Target, a bacterial glutathione peroxidase: MSIYSFAGVTPAGKEVPFTEYEGKVLLIANTASKCGLTPQYGELQKLYEQYGEQGLVVLGFPCNQFAGQEPGTSEEAAEFCQINYGVSFPVFAKVDVNGPEASKLFEYLKEQQPGEGESSDIQWNFTKFLVDRSGNVTARVEPKESPETMKDSIESLL

Starting minibinder, 76 residues: SNRLMRIFAKRHGERIDLIKAHYAKKGLTDAETDEVMNEVLEANPDLVRNPDYSVDLKMKIYRANRARVRAKAAAQ

Here is the predicted structure of the unmutated complex.
Amino acid sequence: MSIYSFAGVTPAGKEVPFTEYEGKVLLIANTASKCGLTPQYGELQKLYEQYGEQGLVVLGFPCNQFAGQEPGTSEEAAEFCQINYGVSFPVFAKVDVNGPEASKLFEYLKEQQPGEGESSDIQWNFTKFLVDRSGNVTARVEPKESPETMKDSIESLL
Amino acid sequence: SNRLMRIFAKRHGERIDLIKAHYAKKGLTDAETDEVMNEVLEANPDLVRNPDYSVDLKMKIYRANRARVRAKAAAQ
Repeated sequence: MSIYSFAGVTPAGKEVPFTEYEGKVLLIANTASKCGLTPQYGELQKLYEQYGEQGLVVLGFPCNQFAGQEPGTSEEAAEFCQINYGVSFPVFAKVDVNGPEASKLFEYLKEQQPGEGESSDIQWNFTKFLVDRSGNVTARVEPKESPETMKDSIESLL
Repeated sequence: SNRLMRIFAKRHGERIDLIKAHYAKKGLTDAETDEVMNEVLEANPDLVRNPDYSVDLKMKIYRANRARVRAKAAAQ
């Protein structure tokens, strides 16, 4: 199974197959609008602006599982980050990342990069994953580590 | 004379232009977006006065603007 066998769903309900991202470096994050870490949207946008023409795509997946910090609709979540942080990278419909209804994409990401400790569960908002141009999930970056710390890793994959 | 708009603009002034630019792409004039923002602020004075509710207030503004966009599109 590869990451290109999955799809994201836009806030409008359109399915976007990950085959559209073949050959790109992907940064995939679960996100929230009402979190102390929500300013990381701005850092993610800066990475996208800096590296987008070299093949970086950032993919945001809003999620309400951590303290209820994404309570609105998928469309509201996408609109919030667009307006408040200038986000222009794709932001998909809300998903679960843990539990019985977890996104198959996030189950795959956790399997490929289980993190430290006994559980592979996503620990909080703004967990980031890196995917190389061949679709290998090469890194998992914990919530409090800022996107700016990922520049060297991203550059090594470009 | 609208104290609530002055509080909002002082706290979020750099975001007002981003709000207007976003809804201009969706077909609202700056005046229509200003009208919607004023309506939301007047309906929610407690959210305006307490910065802990800034995200909640912004979400109400965006929801109201999205409703105005839909209403304008339906009228055409």

The site centres on a target helix, where hydrophobic Phe80 and Ile83 lie among acidic Glu76 and Glu79 and polar Asn84, with Ser33 and Lys34 on a nearby loop. The binder meets it with helices 2 and 5. Below, target residues are marked as such; all others are the binder's.

Every structure and outcome here comes from computational prediction, not measurement. Each candidate is built from and compared with the reference, the best design so far, initially the starting sequence.

Problem: Can I order K10A+Y62F without worrying about losing binding?

Solution: No, predicted binding drops sharply. Lys10 on helix 1 has no steady target contact, while Tyr62 on helix 5 rests against target Phe80 and Ile83 and hydrogen-bonds to target Asn84. The candidate has no reliable pose. Losing the tyrosine hydroxyl is a plausible cause, though this pair cannot isolate it.

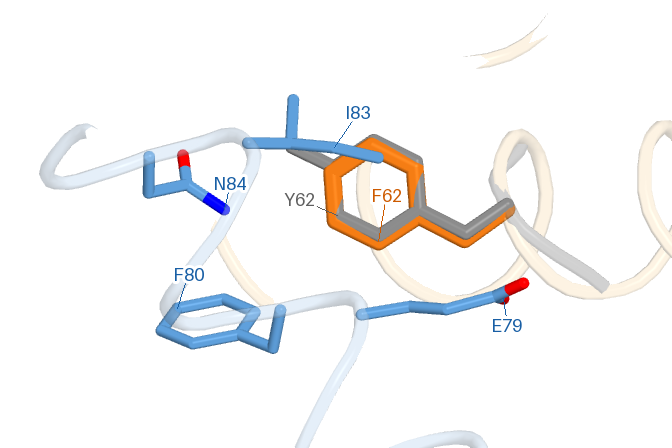
Y62F, with the old side chain gray, the new one orange, and target Glu79, Phe80, Ile83 and Asn84 blue. Only one of the repeated predictions is pictured each time, with dashes for its possible hydrogen bonds; the text goes by what most predictions agree on, which may be fewer bonds.

Problem: Would you keep Y23R+R63N or drop it?

Solution: Drop it; modelled binding suffers badly. Tyr23 on helix 2 hydrogen-bonds to target Glu79 and touches target Ile83, while Arg63 on helix 5 forms a salt bridge with target Glu76. No convincing complex emerges, and losing either the ring or the bridge could be responsible.

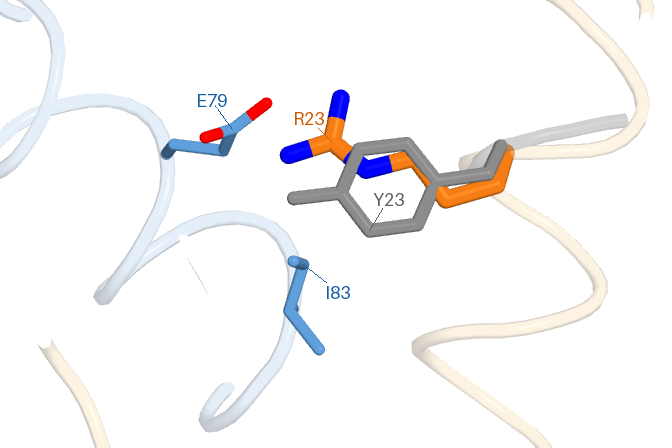
Y23R, overlaid on the reference pose, beside target Glu79 and Ile83.

Problem: Does V55N do anything to binding at all?

Solution: Yes, it greatly weakens predicted binding. Val55 on helix 5 nestles against target Lys34 and Phe80. Polar asparagine probably suits that greasy contact poorly, and the binder's placement becomes uncertain.

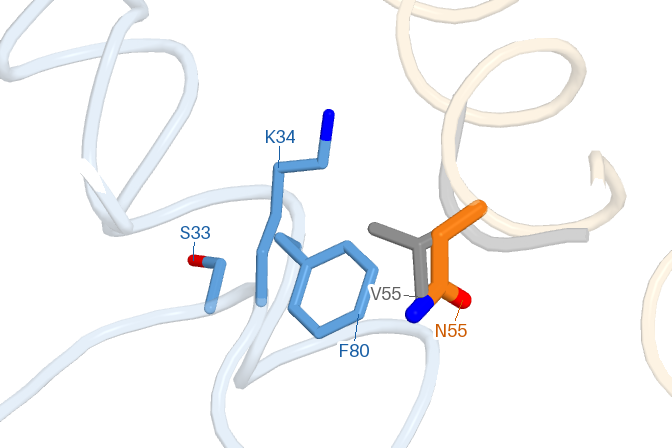
V55N beside target Ser33, Lys34 and Phe80.

Problem: Is I19F+K58L harmful or helpful?

Solution: Very harmful, the prediction suggests. Ile19 on helix 2 only grazes target Ile83, whereas Lys58 on helix 5 lies along target Phe80 and hydrogen-bonds to target Asn84. Leucine cannot make that bond, but without a dependable pose, added bulk at 19 remains a suspect too.

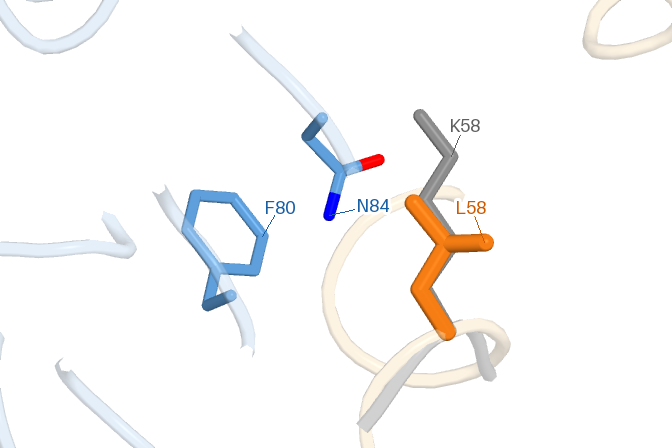
K58L beside target Phe80 and Asn84.

Problem: I only have budget for variants that improve binding. Does H22M+Y62R qualify?

Solution: It doesn't; expected binding falls steeply. His22 on helix 2 hydrogen-bonds to target Glu79 and, like Tyr62, leans on target Ile83. Trading both rings for flexible chains may loosen the fit, and no clear binding mode remains.

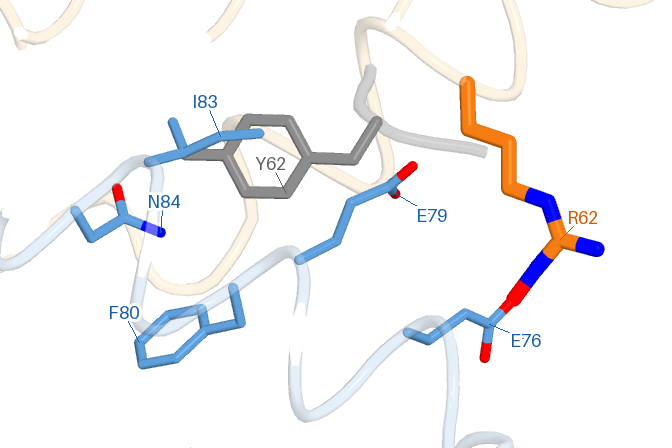
Y62R beside target Glu76, Glu79, Phe80, Ile83 and Asn84.

Problem: Can I safely order Y62F alone?

Solution: No, computed binding is far weaker. Phenylalanine keeps the ring and lacks only the hydroxyl, yet the pose becomes unreliable. That points to the hydrogen bond with target Asn84.

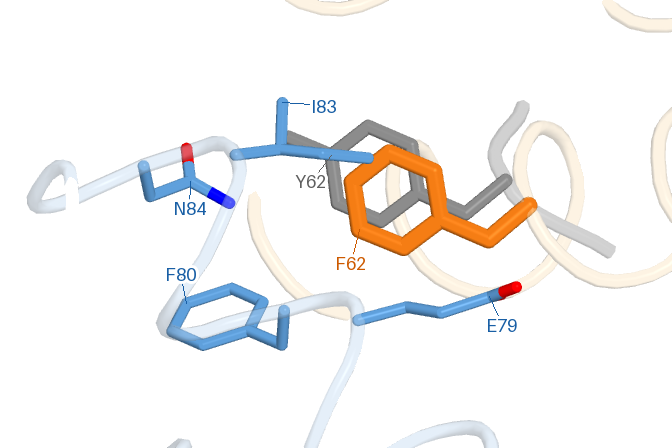
Y62F beside target Glu79, Phe80, Ile83 and Asn84.

Problem: Would you keep or drop K58F+Y62F?

Solution: Drop it; predicted binding suffers heavily. Both original side chains hydrogen-bond to target Asn84, and neither replacement can. The binder finds no trustworthy placement, so an extra ring apparently cannot compensate.

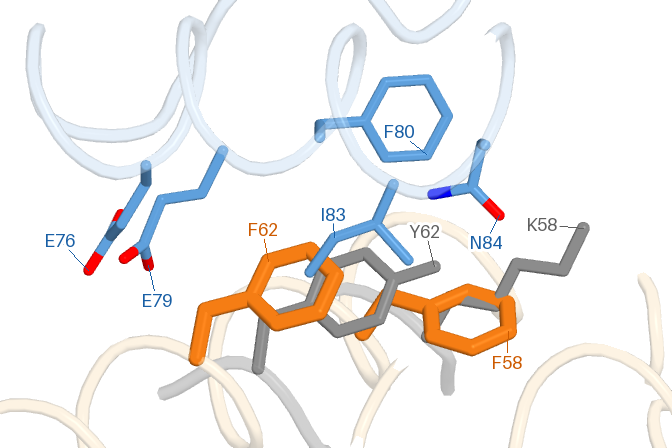
K58F+Y62F beside target Glu76, Glu79, Phe80, Ile83 and Asn84.

Problem: Does M59F make any difference to binding?

Solution: Yes, modelled binding weakens severely. Met59 on helix 5 sits against target Phe80. A rigid ring may fit less readily than methionine in this reference, but the structure is too uncertain to show why.

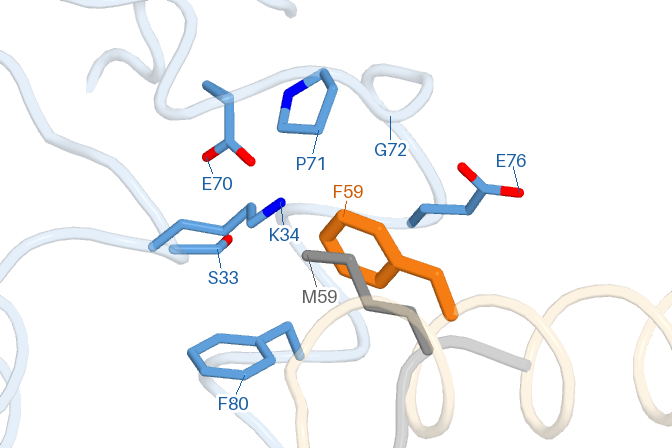
M59F amid target residues including Ser33, Lys34, Glu70, Glu76 and Phe80.

Problem: Does I19W+M59N harm or help?

Solution: It is predicted to do great harm. Bulky tryptophan replaces a light touch on target Ile83, and short, polar asparagine replaces the hydrophobic contact with target Phe80. No credible pose results, and either swap could be the cause.

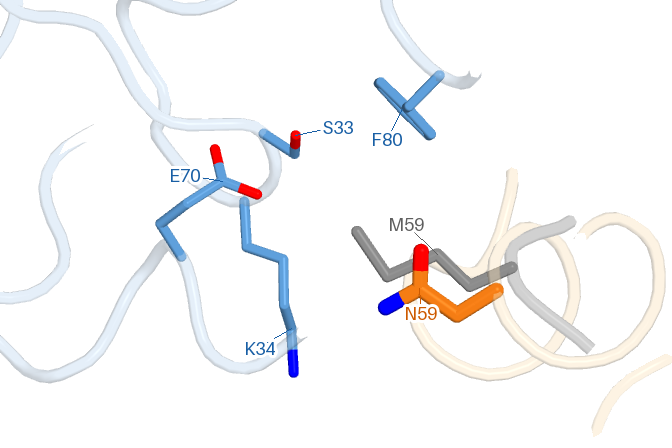
M59N, overlaid on the reference pose, beside target Ser33, Lys34, Glu70 and Phe80.

Problem: My budget covers only improvements. Does R15I qualify?

Solution: It qualifies; predicted binding rises sharply. Arg15 on helix 2 touches target Asn84 and hydrogen-bonds to its backbone. Isoleucine gives up that bond but fits against both target Ile83 and Asn84, suggesting that compact hydrophobic packing is worth more here. R15I joins the reference.

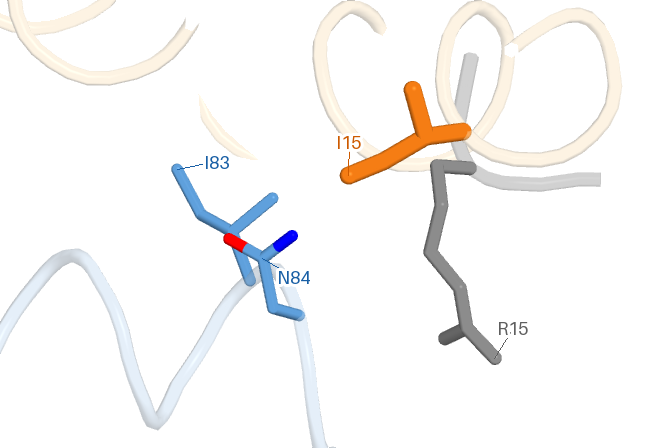
R15I beside target Ile83 and Asn84.

Problem: Can I order L18K+M59F without risking binding?

Solution: Yes, binding is expected to improve. On helix 2, Leu18 brushes target Ile83, and Lys18 only skims target Ile83 and Asn84. Phe59 keeps methionine's contact with target Phe80 and adds target Ser33 and Glu76. That broader packing may help, but M59F alone hurts the starting design, so any benefit seems to depend on Ile15, Lys18 or both. The reference becomes R15I+L18K+M59F.

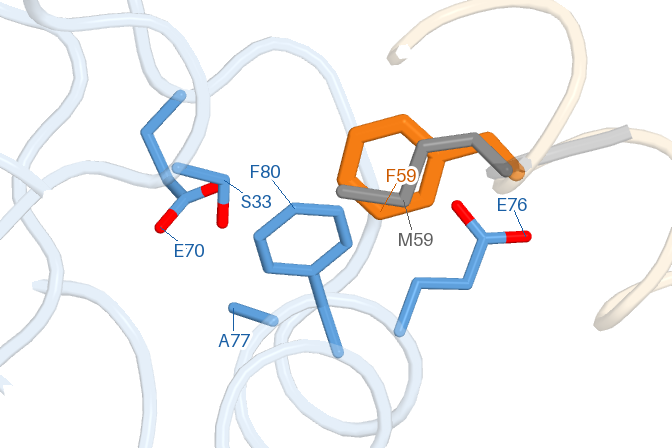
M59F beside target Ser33, Glu70, Glu76, Ala77 and Phe80.

Problem: Is K18Q+D46E one to keep or drop?

Solution: Drop it; computed binding plunges. Lys18 hardly reaches the target, and Asp46 on helix 4 has no steady contact, yet the pose becomes doubtful. The contacts do not explain this.

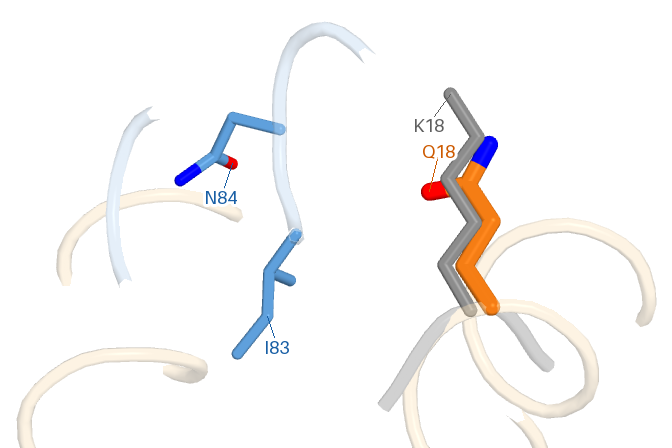
K18Q beside target Ile83 and Asn84.

Problem: Does Y62H+R63K affect binding at all?

Solution: Yes, predicted binding is much weaker. Histidine is shorter than tyrosine and may miss target Asn84, while lysine keeps arginine's charge but offers target Glu76 a different geometry. With two swaps and no settled pose, both explanations are tentative.

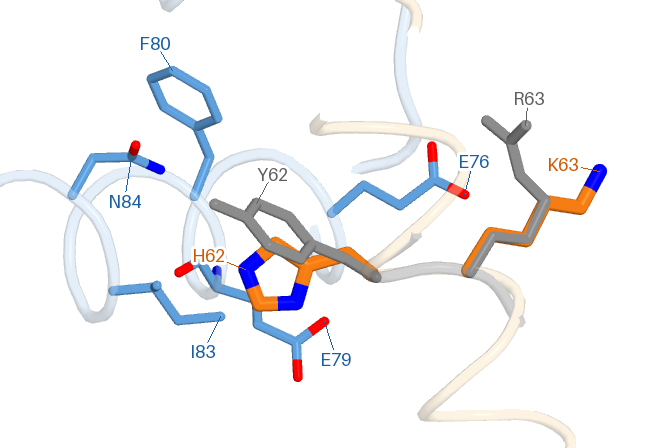
Y62H+R63K, overlaid on the reference pose, beside target Glu76, Glu79, Phe80, Ile83 and Asn84.

Problem: Is Y62F harmful or helpful in the current reference?

Solution: Strongly harmful, as modelled. This time the ring stays against target Phe80 and Ile83, and only the hydrogen bond to target Asn84 disappears. This is the clearest sign that the hydroxyl matters.

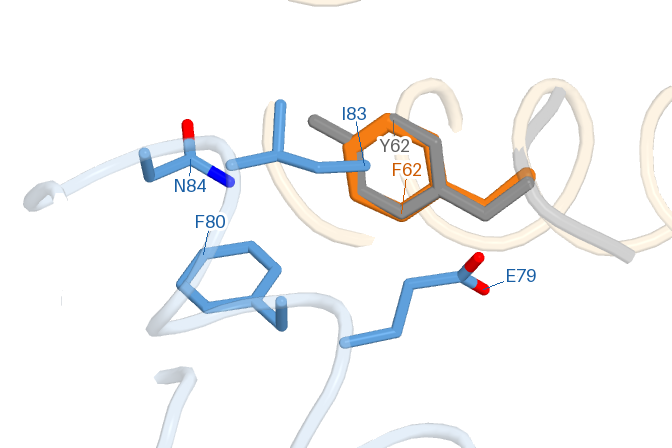
Y62F beside target Glu79, Phe80, Ile83 and Asn84.

Problem: If I pay only for improvements, does K58L+F59A qualify?

Solution: It doesn't; expected binding goes far down. Leu58 loses both the packing against target Phe80 and the bond to target Asn84, which it merely grazes. Tiny Ala59 gives up target Ser33, Glu76 and Phe80. Either loss, or both, could account for the result.

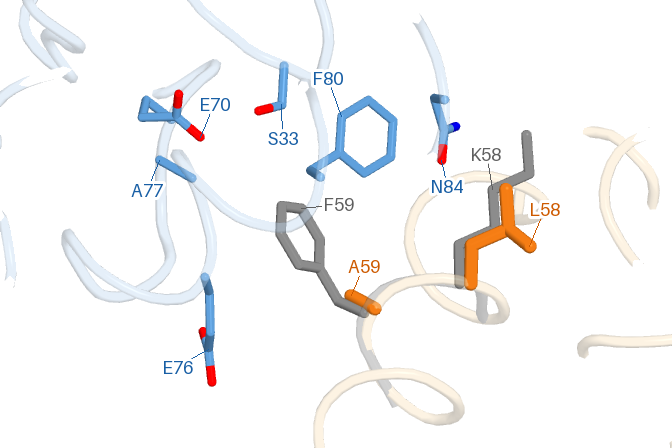
K58L+F59A beside target Ser33, Glu70, Glu76, Ala77, Phe80 and Asn84.

Problem: Can I order I15K without worrying about binding?

Solution: No, predicted binding drops a long way. Lys15 has no steady contact where isoleucine covers target Ile83 and Asn84, and Tyr23 also leaves target Ile83. Phe59 gains target Gly72 and Tyr62 gains target Glu79, evidently without making up the difference. Like arginine, charged lysine seems less suited to this patch.

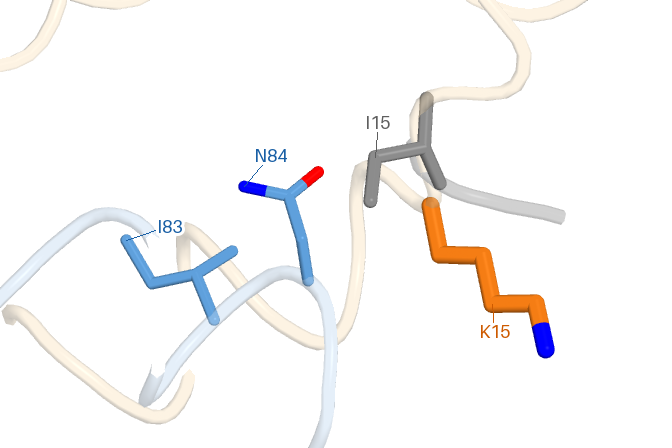
I15K beside target Ile83 and Asn84.

Problem: Would you keep I15T+R66N or drop it?

Solution: Drop it; modelled binding suffers greatly. Smaller, more polar Thr15 only brushes target Ile83 and Asn84. On helix 5, Arg66's salt bridges to target Glu76 and Glu79 give way to a hydrogen bond from neutral Asn66 to the latter. Lys18 settles against target Ile83 and Lys26 pairs with target Glu79, but Tyr23 loses its packing against both, and Lys58 slips off target Phe80. The two swaps' effects cannot be separated.

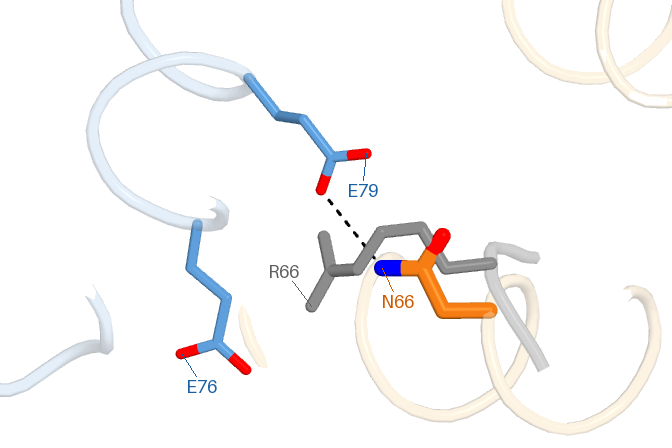
R66N beside target Glu76 and Glu79.

The best design overall is R15I+L18K+M59F, with a confidently modelled interface and far better predicted binding than the start: SNRLMRIFAKRHGEIIDKIKAHYAKKGLTDAETDEVMNEVLEANPDLVRNPDYSVDLKFKIYRANRARVRAKAAAQ

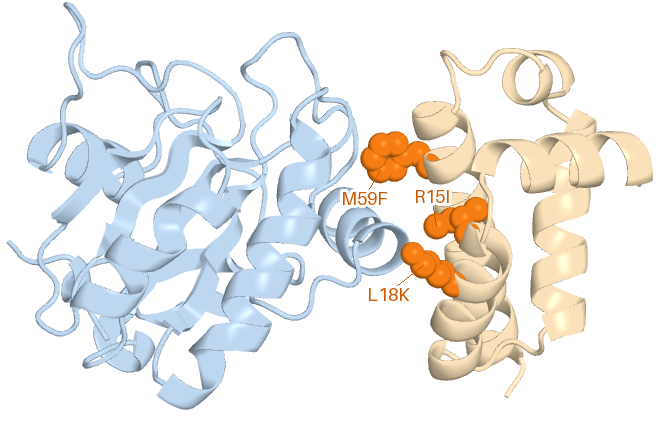
The final complex, with the target pale blue, the binder pale orange, and the side chains changed by R15I+L18K+M59F as orange spheres.

For this target, the predictions favor hydrophobic cover over its Phe80 and Ile83, edged with specific polar bonds. The best-isolated preferences are isoleucine at 15, nonpolar valine at 55, and tyrosine at 62, whose hydroxyl reaches target Asn84. Phenylalanine at 59 is favored only in the company of Ile15 and Lys18.

Evidence from paired swaps also supports keeping Lys58 for target Phe80 and Asn84, the hydrogen-bonding rings of His22 and Tyr23 for target Glu79, and positive Arg63 and Arg66 for the target's glutamates. Asp56 pairs with target Lys34 but is untested. The predictions argue against a long, positive side chain at 15, asparagine at 55, and trading the side-chain hydrogen bonds at 58 and 62 for purely hydrophobic contact.